Antibody variants against 6-carboxy-5,6,7,8-tetrahydropterin synthase

The target is 6-carboxy-5,6,7,8-tetrahydropterin synthase from Bacteroidota: MKIYSDFMISITKEFSFETAHRISNHPASCKHIHGHSYRLFVTVSADEIQENDMIIDFKELKQIINEKVIKTFDHALVLKRNDENTKLAQNIDSNIFWMEFEPTVERLLDYIRKQIQNSLAEPVFLKKLKLYETATSFGEWEK

The starting antibody Fv, numbered sequentially along each chain: VH: QVQLQESGPGLVKPSETLSLTCTVSGFSVSNGQWHWVRQAPGKGLEWLGVITALGKTKYNTPFTSRLTISVDTSKNQFSLKLSSVTAADTAVYYCARSDDQAEVHWGQGTLVTVSS VL: EIVLTQSPDFQSVTPKEKVTITCRASQSVRNRLHWYQQKPDQSPKLLIKHVSELESGIPSRFSGSGSGTDFTLTINSLEAEDAATYYCQQARSGPRTFGQGTKLEIK

Modelled complex:
């Protein structure tokens, strides 16, 4: 029997990581180093459910996100590469991840999107990302 | 600028293994999806397979028993092995990187001839 | 396996004319249809992805349309440099497949 493919099914897995950052040109409190308990929701899809009756195994998805996202950001200090932050870093004993942009939720989200998209094997693709910076505030990307 | 370059023997004897390497510059193989495509002389393009940096592969059906694609992140390379070759495997072999399911970067191609 | 059939196989064309190449899929590929250009002795080059999205650096005289099973590549006002073989490709499911190619030559 021919299966209609007018709809697609997606699956979502939640991740969390503890990351400190600062927004170096911010006029207020975000200029200071501070941390967030980020929550990341990763939604993936495929044009067909695969022969093993899955879009992707949740264990495989977990491995990808742990390697490409969690390993980079969990317990890290994220800074934009500039002269001020380079001088600041000389006096900090921390795991620093350098970015080319201020590490706002928008820029973190865009970086995370690229890392995941480049690591998903066809036919699976990234459909949506949601990144909570606080319990009530989040950035969202959707394909 | 992302660049891909195929390398390997241009002549392979029947029944032996065809082995090619794609060297990637300007981009990390750890962050991509990497393809092999071939083109027999005067013929069209034939997709062979794909690998991610974490080693997940998918091969075109006729090749599942003969084809192996692998990644070497320390050399920033990925490679192809095609066993038990015949004259039908004579082709220009291309490596490529996909982005959003389309092959956006291609190597220049290397001709492999299968002959006694 | 999804089979892609292009038409025509070959076409001799005059500069400045409009050229249309078709690609028909044996089953729906949704919007997972891409177009490549291959000049003699060169690697394929991506022109259009996802039916109609023109790749950066590709002249605006190239356009794509269609959906599901029937797709079209159009070259408005052909240039001499457009002499090449054109391939459609589907990336929806199973092994990726290419059409057999359409060769354009300039009169």
């Amino acid at each position: 029997m021919k299966i209609y493919s007018d709809f697609m099914i997606s699956i979502t897995k939640e991740f969390s990581f503890e990351t400190a950052h600062r927004i170096s040109n911010h006029p207020a409190s975000c200029k200071h180093i501070h941390g967030h308990s980020y929550r990341l929701f990763v939604t993936v899809s495929a044009d067909e459910i695969q022969e093993n009756d899955m879009i992707i195994d949740f264990k495989e998805l977990k491995q990808i996100i742990n390697e490409k996202v969690i390993k980079t950001f969990d317990h890290a200090l994220v800074l934009k590469r500039n002269d001020e932050n380079t001088k600041l870093a000389q006096n900090i004993d921390s795991n620093i991840f350098w970015m080319e942009f201020e590490p706002t939720v928008e820029r973190l989200l865009d970086y995370i999107r690229k890392q995941i998209q480049n690591s998903l094997a066809e036919p699976v693709f990234l459909k949506k990302l949601k990144l909570y910076e606080t319990a009530t505030s989040f950035g969202e990307w959707e394909k | 600028q992302v660049q891909l370059q195929e390398s390997g023997p241009g002549l392979v004897k029947p029944s032996e293994t065809l082995s090619l390497t794609c060297t990637v510059s300007g981009f990390s193989v750890s962050n991509g999806q990497w393809h092999w495509v071939r083109q027999a002389p005067g013929k069209g393009l034939e997709w062979l397979g794909v690998i991610t940096a974490l080693g997940k592969t998918k091969y075109n059906t006729p090749f599942t028993s003969r084809l192996t694609i692998s990644v070497d992140t320390s050399k920033n390379q990925f490679s192809l092995k095609l066993s038990s070759v015949t004259a039908a495997d004579t082709a220009v072999y291309y490596c490529a990187r996909s982005d959003d399911q389309a092959e956006v970067h291609w190597g220049q191609g290397t001709l492999v001839t299968v002959s006694s | 396996e999804i089979v892609l059939t292009q038409s025509p196989d070959f076409q001799s064309v005059t500069p400045k004319e409009k050229v249309t190449i078709t690609c028909r899929a044996s089953q729906s590929v949704r919007n997972r249809l891409h177009w490549y250009q291959q000049k003699p002795d060169q690697s394929p080059k991506l022109l259009i992805k996802h039916v109609s999205e023109l790749e950066s650096g590709i002249p605006s005289r190239f356009s794509g349309s269609g959906s599901g099973t029937d797709f079209t590549l159009t070259i408005n006002s052909l240039e001499a440099e457009d002499a090449a073989t054109y391939y459609c490709q589907q990336a929806r499911s199973g092994p990726r497949t290419f059409g057999q190619g359409t060769k354009l030559e300039i009169k």

None of these binders has been made or tested; both structures and binding effects are predictions.

With histidines in place of heavy Asp99 and light Arg96, does the antibody bind more or less avidly?

Prediction: Less avidly, it seems. Light Arg96 forms a salt bridge with target Glu122, while heavy Asp99 only grazes target Asn118. Neither histidine can be placed reliably, so the loss of that bridge is a tentative explanation. The start remains the working design.

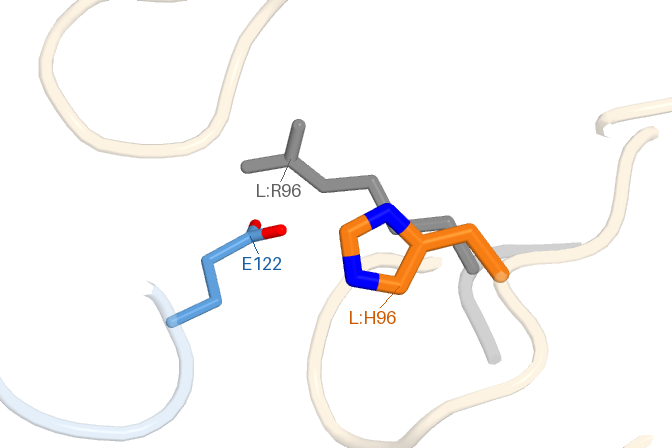
Histidine (orange) in place of light Arg96 (gray), with target Glu122 (blue). Dashes in these pictures mark polar contacts in a single prediction; the discussion ignores those that don't recur across predictions.

Is binding up, down or flat with serine in place of heavy Val50 and tyrosine in place of heavy Leu54?

Prediction: Flat. Heavy position 50 has no lasting target contact either way, and tyrosine rests against target Ile64 as leucine does, apparently adding little. Neither swap is kept.

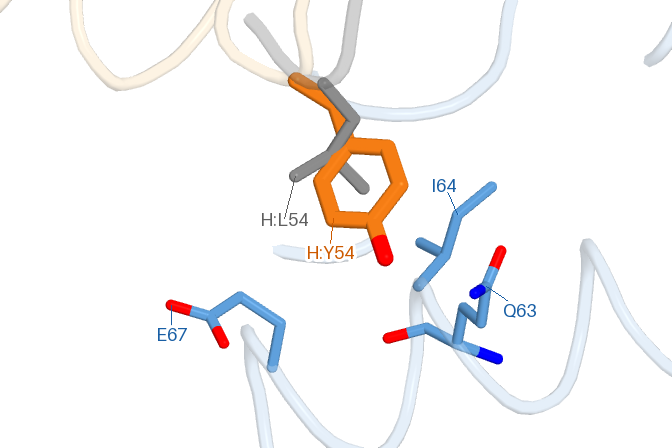
Tyrosine in place of heavy Leu54, with target Gln63, Ile64 and Glu67.

Is binding diminished in the variant with asparagine in place of heavy Gln33 and glycine in place of heavy Leu54?

Prediction: No; it is enhanced. Glutamine hydrogen-bonds to the target backbone at Gln117 and Leu120; the shorter asparagine does so at Leu120 and Glu122. Heavy Ser98 and Gln101 also engage target Glu122, and heavy Phe27 meets target Asn118. These gains may outweigh the losses, which include leucine's contact with target Ile64 and heavy Ser30's backbone bond to target Lys68. Both swaps enter the working design.

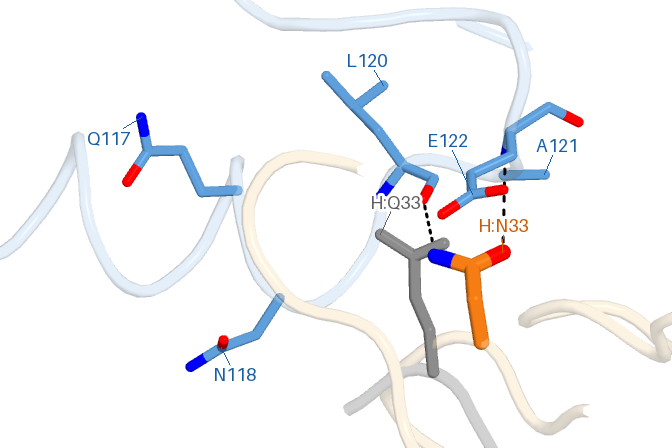
Asparagine in place of heavy Gln33, with target Gln117, Leu120 and Glu122.

Are tyrosine in place of heavy Thr52 and asparagine in place of light Ala91 worth having?

Prediction: Probably not; binding falls. Tyrosine extends threonine's contact with target Ala121 to Glu122, but heavy Asn33 loses its bonds to the target backbone, as does heavy Gly32. The bulky ring may disturb their fit. Light position 91 only skims the target either way. Both swaps are dropped.

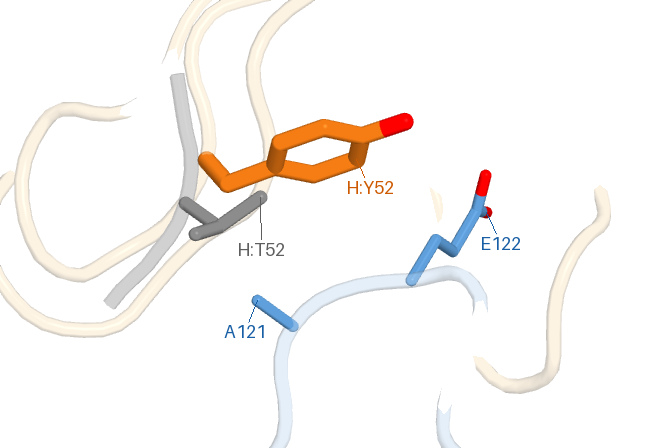
Tyrosine in place of heavy Thr52, with target Ala121 and Glu122.

What is the verdict on tyrosine in place of heavy Phe27 and asparagine in place of light Ser28: tighter, looser or the same?

Prediction: About the same. Tyrosine keeps the ring against target Asn118 and adds a hydrogen bond, perhaps worth little more than one to water. The light swap gives up only a faint contact with target Asp6. The working design stands.

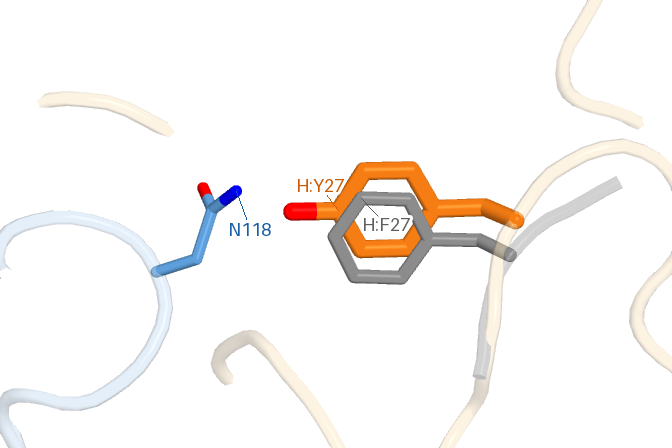
Tyrosine in place of heavy Phe27, with target Asn118.

With alanine in place of heavy Thr52 and leucine in place of heavy Gly54, is the target bound more or less avidly?

Prediction: More avidly, it seems. Alanine is large enough to preserve the contact with target Ala121. The restored leucine reaches target Gln63 and Ile64, plausibly covering helix surface that glycine leaves bare. Backbone bonds also form from heavy Ser30 to target Lys68 and from heavy Gln101 to target Glu122, though light Arg32 leaves target Phe125. Both swaps are carried forward.

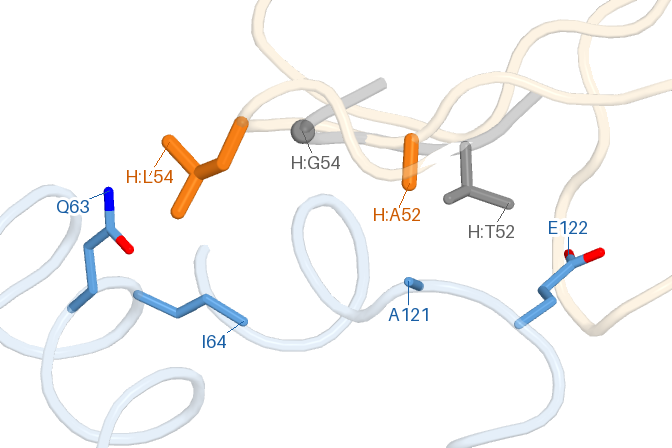
Leucine in place of heavy Gly54 and alanine in place of heavy Thr52, with target Gln63, Ile64 and Ala121.

Up, down or flat: where does binding go with aspartates in place of heavy Asn31 and heavy Ser98?

Prediction: Down. Heavy Asp31 turns a hydrogen bond with target Lys68 into a salt bridge but gives up packing against target Asn118. Heavy Asp98 loses serine's hydrogen bond to target Glu122, and heavy Asn33 and Gln101 lose bonds to that residue too. An added negative charge may be unwelcome near the glutamate. Neither swap is retained.

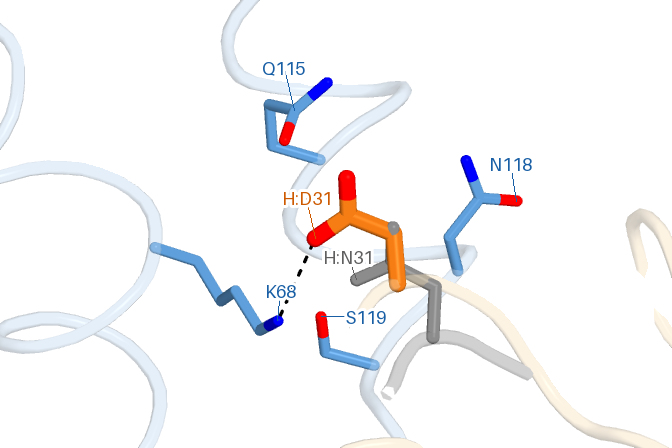
Aspartate in place of heavy Asn31, with target Lys68 and Asn118.

Is binding diminished with asparagine in place of heavy Asp100 and glutamate in place of light Arg30?

Prediction: Yes, greatly. Neutral asparagine forfeits the salt bridge to target Lys143. Light Arg30 pairs with target Asp47, lies against target Met8 and bonds to the target backbone; glutamate instead puts a like charge beside that aspartate. Both charge changes probably hurt, though their shares cannot be separated. The working design is unchanged.

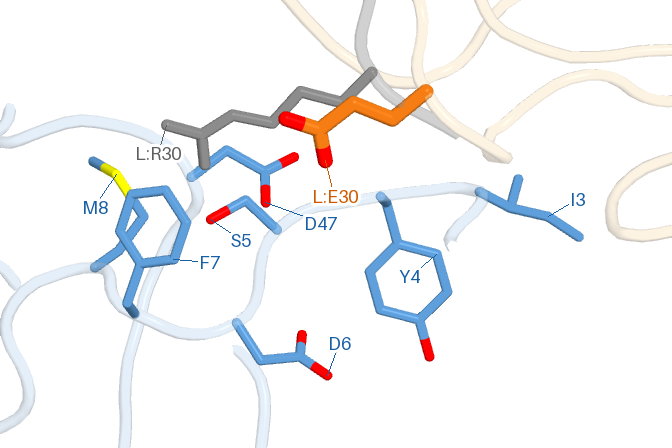
Glutamate in place of light Arg30, with target Ser5, Met8 and Asp47.

Is it worth putting aspartate in place of heavy Ser98 together with methionine in place of light Gln27?

Prediction: Probably not; weaker binding is expected. Methionine stays against target Tyr4 but lacks glutamine's hydrogen bond to it. Heavy positions 33, 98 and 101 again lose bonds to target Glu122. The repetition casts suspicion on heavy Asp98, although neither variant isolates it. Both swaps are set aside.

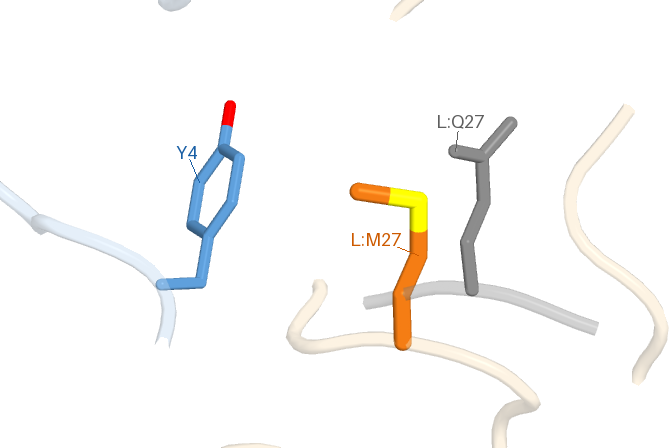
Methionine in place of light Gln27, with target Tyr4.

Is binding tighter, looser or the same with aspartate in place of heavy Asn33 and threonine in place of light Ser93?

Prediction: Much looser. Aspartate retains the bond to target Glu122's backbone, but loses the one to target Leu120 and brings a negative charge close to the glutamate. Threonine touches target Glu48 just as serine does, so the heavy swap is the likelier cause. Neither is kept.

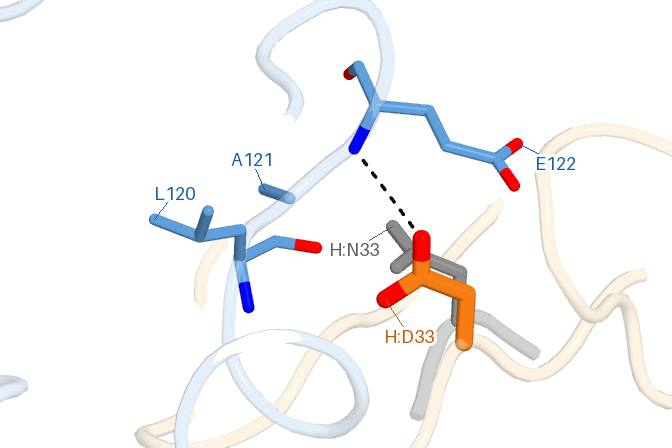
Aspartate in place of heavy Asn33, with target Leu120, Ala121 and Glu122.

With leucine in place of heavy Asn31 and phenylalanine in place of heavy Leu54, does the antibody bind more or less avidly?

Prediction: Less avidly, it seems. Heavy Leu31 touches target Lys68 without asparagine's hydrogen bond and leaves target Asn118. Phenylalanine shifts the packing from target Gln63 and Ile64 to Glu60 and Gln63. Heavy Ser30 loses its bond to target Lys68, and heavy Ala53 its contact with target Ser119. The cost may lie in these losses combined. The working design stays.

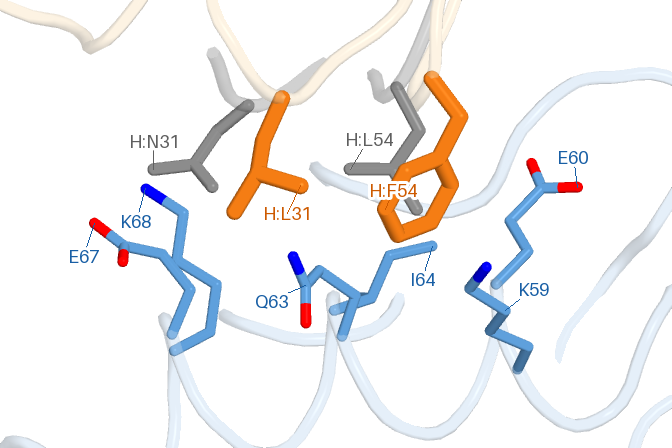
Phenylalanine in place of heavy Leu54 and leucine in place of heavy Asn31, with the old binder overlaid on the new pose beside target Glu60, Gln63, Ile64 and Lys68.

Are methionine in place of heavy Gln101 and histidine in place of light Gly94 worthwhile?

Prediction: Probably, yes; binding improves. Methionine gives up glutamine's hydrogen bond to target Pro123, keeps the contacts with target Glu122, and settles against target Pro123 and Phe125, whose nonpolar rings should suit it. Where glycine has no lasting contact, histidine bonds to target Glu122's backbone and leans on Pro123. Either swap or both could supply the gain, and both join the working design.

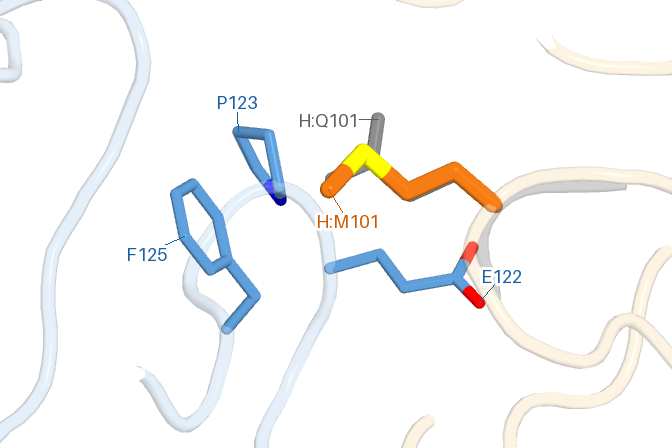
Methionine in place of heavy Gln101, with target Glu122, Pro123 and Phe125.

What is the verdict on phenylalanine in place of heavy Asn31 and isoleucine in place of heavy Leu54: tighter, looser or the same?

Prediction: About the same. Phenylalanine trades the hydrogen bond to target Lys68 for packing across target Lys68, Gln115 and Asn118. Isoleucine holds target Ile64 while exchanging Gln63 and Glu67 for Glu60. Heavy Ala53 loses its contact with target Ser119, and light Ser93 its bond to target Glu48. Gains and losses seem to cancel, and neither swap is adopted.

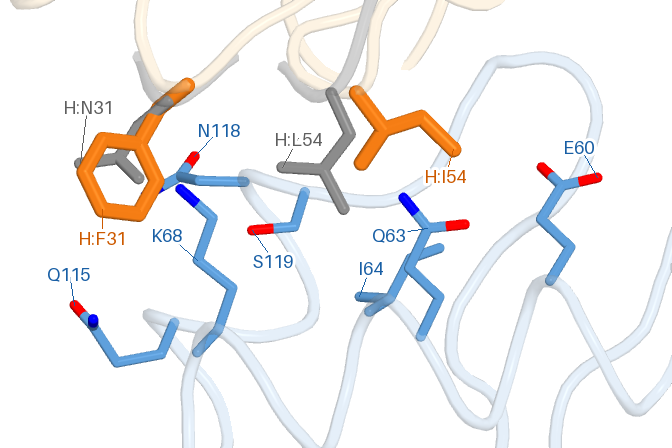
Phenylalanine in place of heavy Asn31 and isoleucine in place of heavy Leu54, with target Glu60, Ile64, Lys68, Gln115 and Asn118.

Is binding diminished with threonine in place of heavy Lys56 and tyrosine in place of light His94?

Prediction: Yes, diminished. Threonine touches target Ala121 but cannot replace lysine's salt bridge to target Glu60. Tyrosine preserves histidine's contacts with target Glu122 and Pro123, making the lost bridge the more plausible cause. Both swaps are dropped.

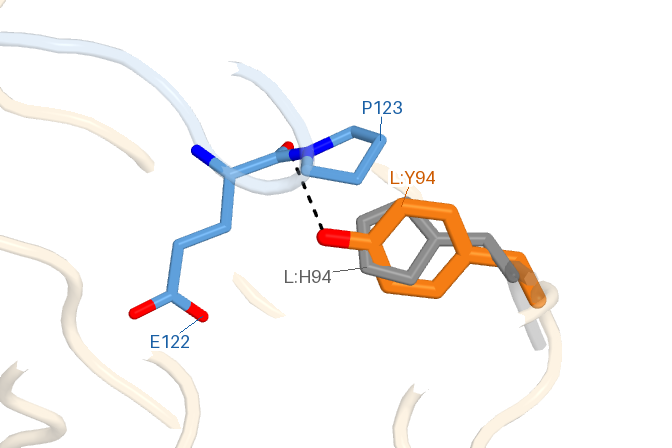
Tyrosine in place of light His94, with target Glu122 and Pro123.

The best design overall, predicted to bind far better than the start, differs from it by heavy Asn33, Ala52 and Met101 and light His94: VH: QVQLQESGPGLVKPSETLSLTCTVSGFSVSNGNWHWVRQAPGKGLEWLGVIAALGKTKYNTPFTSRLTISVDTSKNQFSLKLSSVTAADTAVYYCARSDDMAEVHWGQGTLVTVSS VL: EIVLTQSPDFQSVTPKEKVTITCRASQSVRNRLHWYQQKPDQSPKLLIKHVSELESGIPSRFSGSGSGTDFTLTINSLEAEDAATYYCQQARSHPRTFGQGTKLEIK

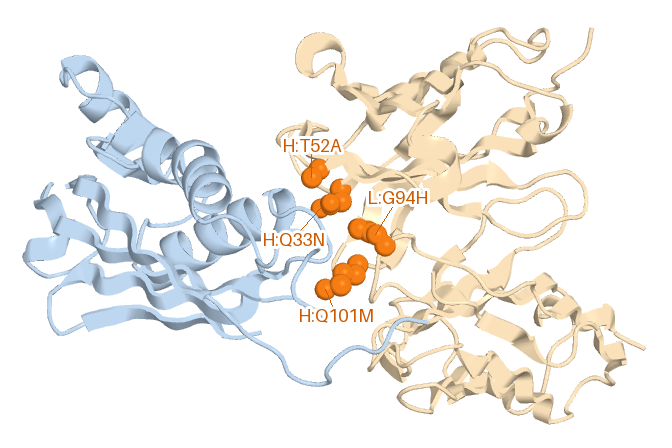
The final complex, with the target pale blue, the binder pale orange and side chains that differ from the start as orange spheres.

The modelled interface is moderately confident, and paired swaps leave individual preferences as inferences. The predictions favor surrounding the target stretch from Leu120 to Phe125 with a short neutral amide at heavy 33, a small residue at heavy 52, serine at heavy 98, a flexible nonpolar side chain at heavy 101 and histidine at light 94. Heavy 54 suits a hydrophobic residue that reaches target Ile64.

They also favor keeping opposite charges paired: light Arg30 with target Asp47, light Arg96 with target Glu122, heavy Lys56 with target Glu60 and heavy Asp100 with target Lys143. They argue against a bulky ring at heavy 52 and, above all, against acids at heavy 33, heavy 98 or light 30, which face the target's own acidic residues.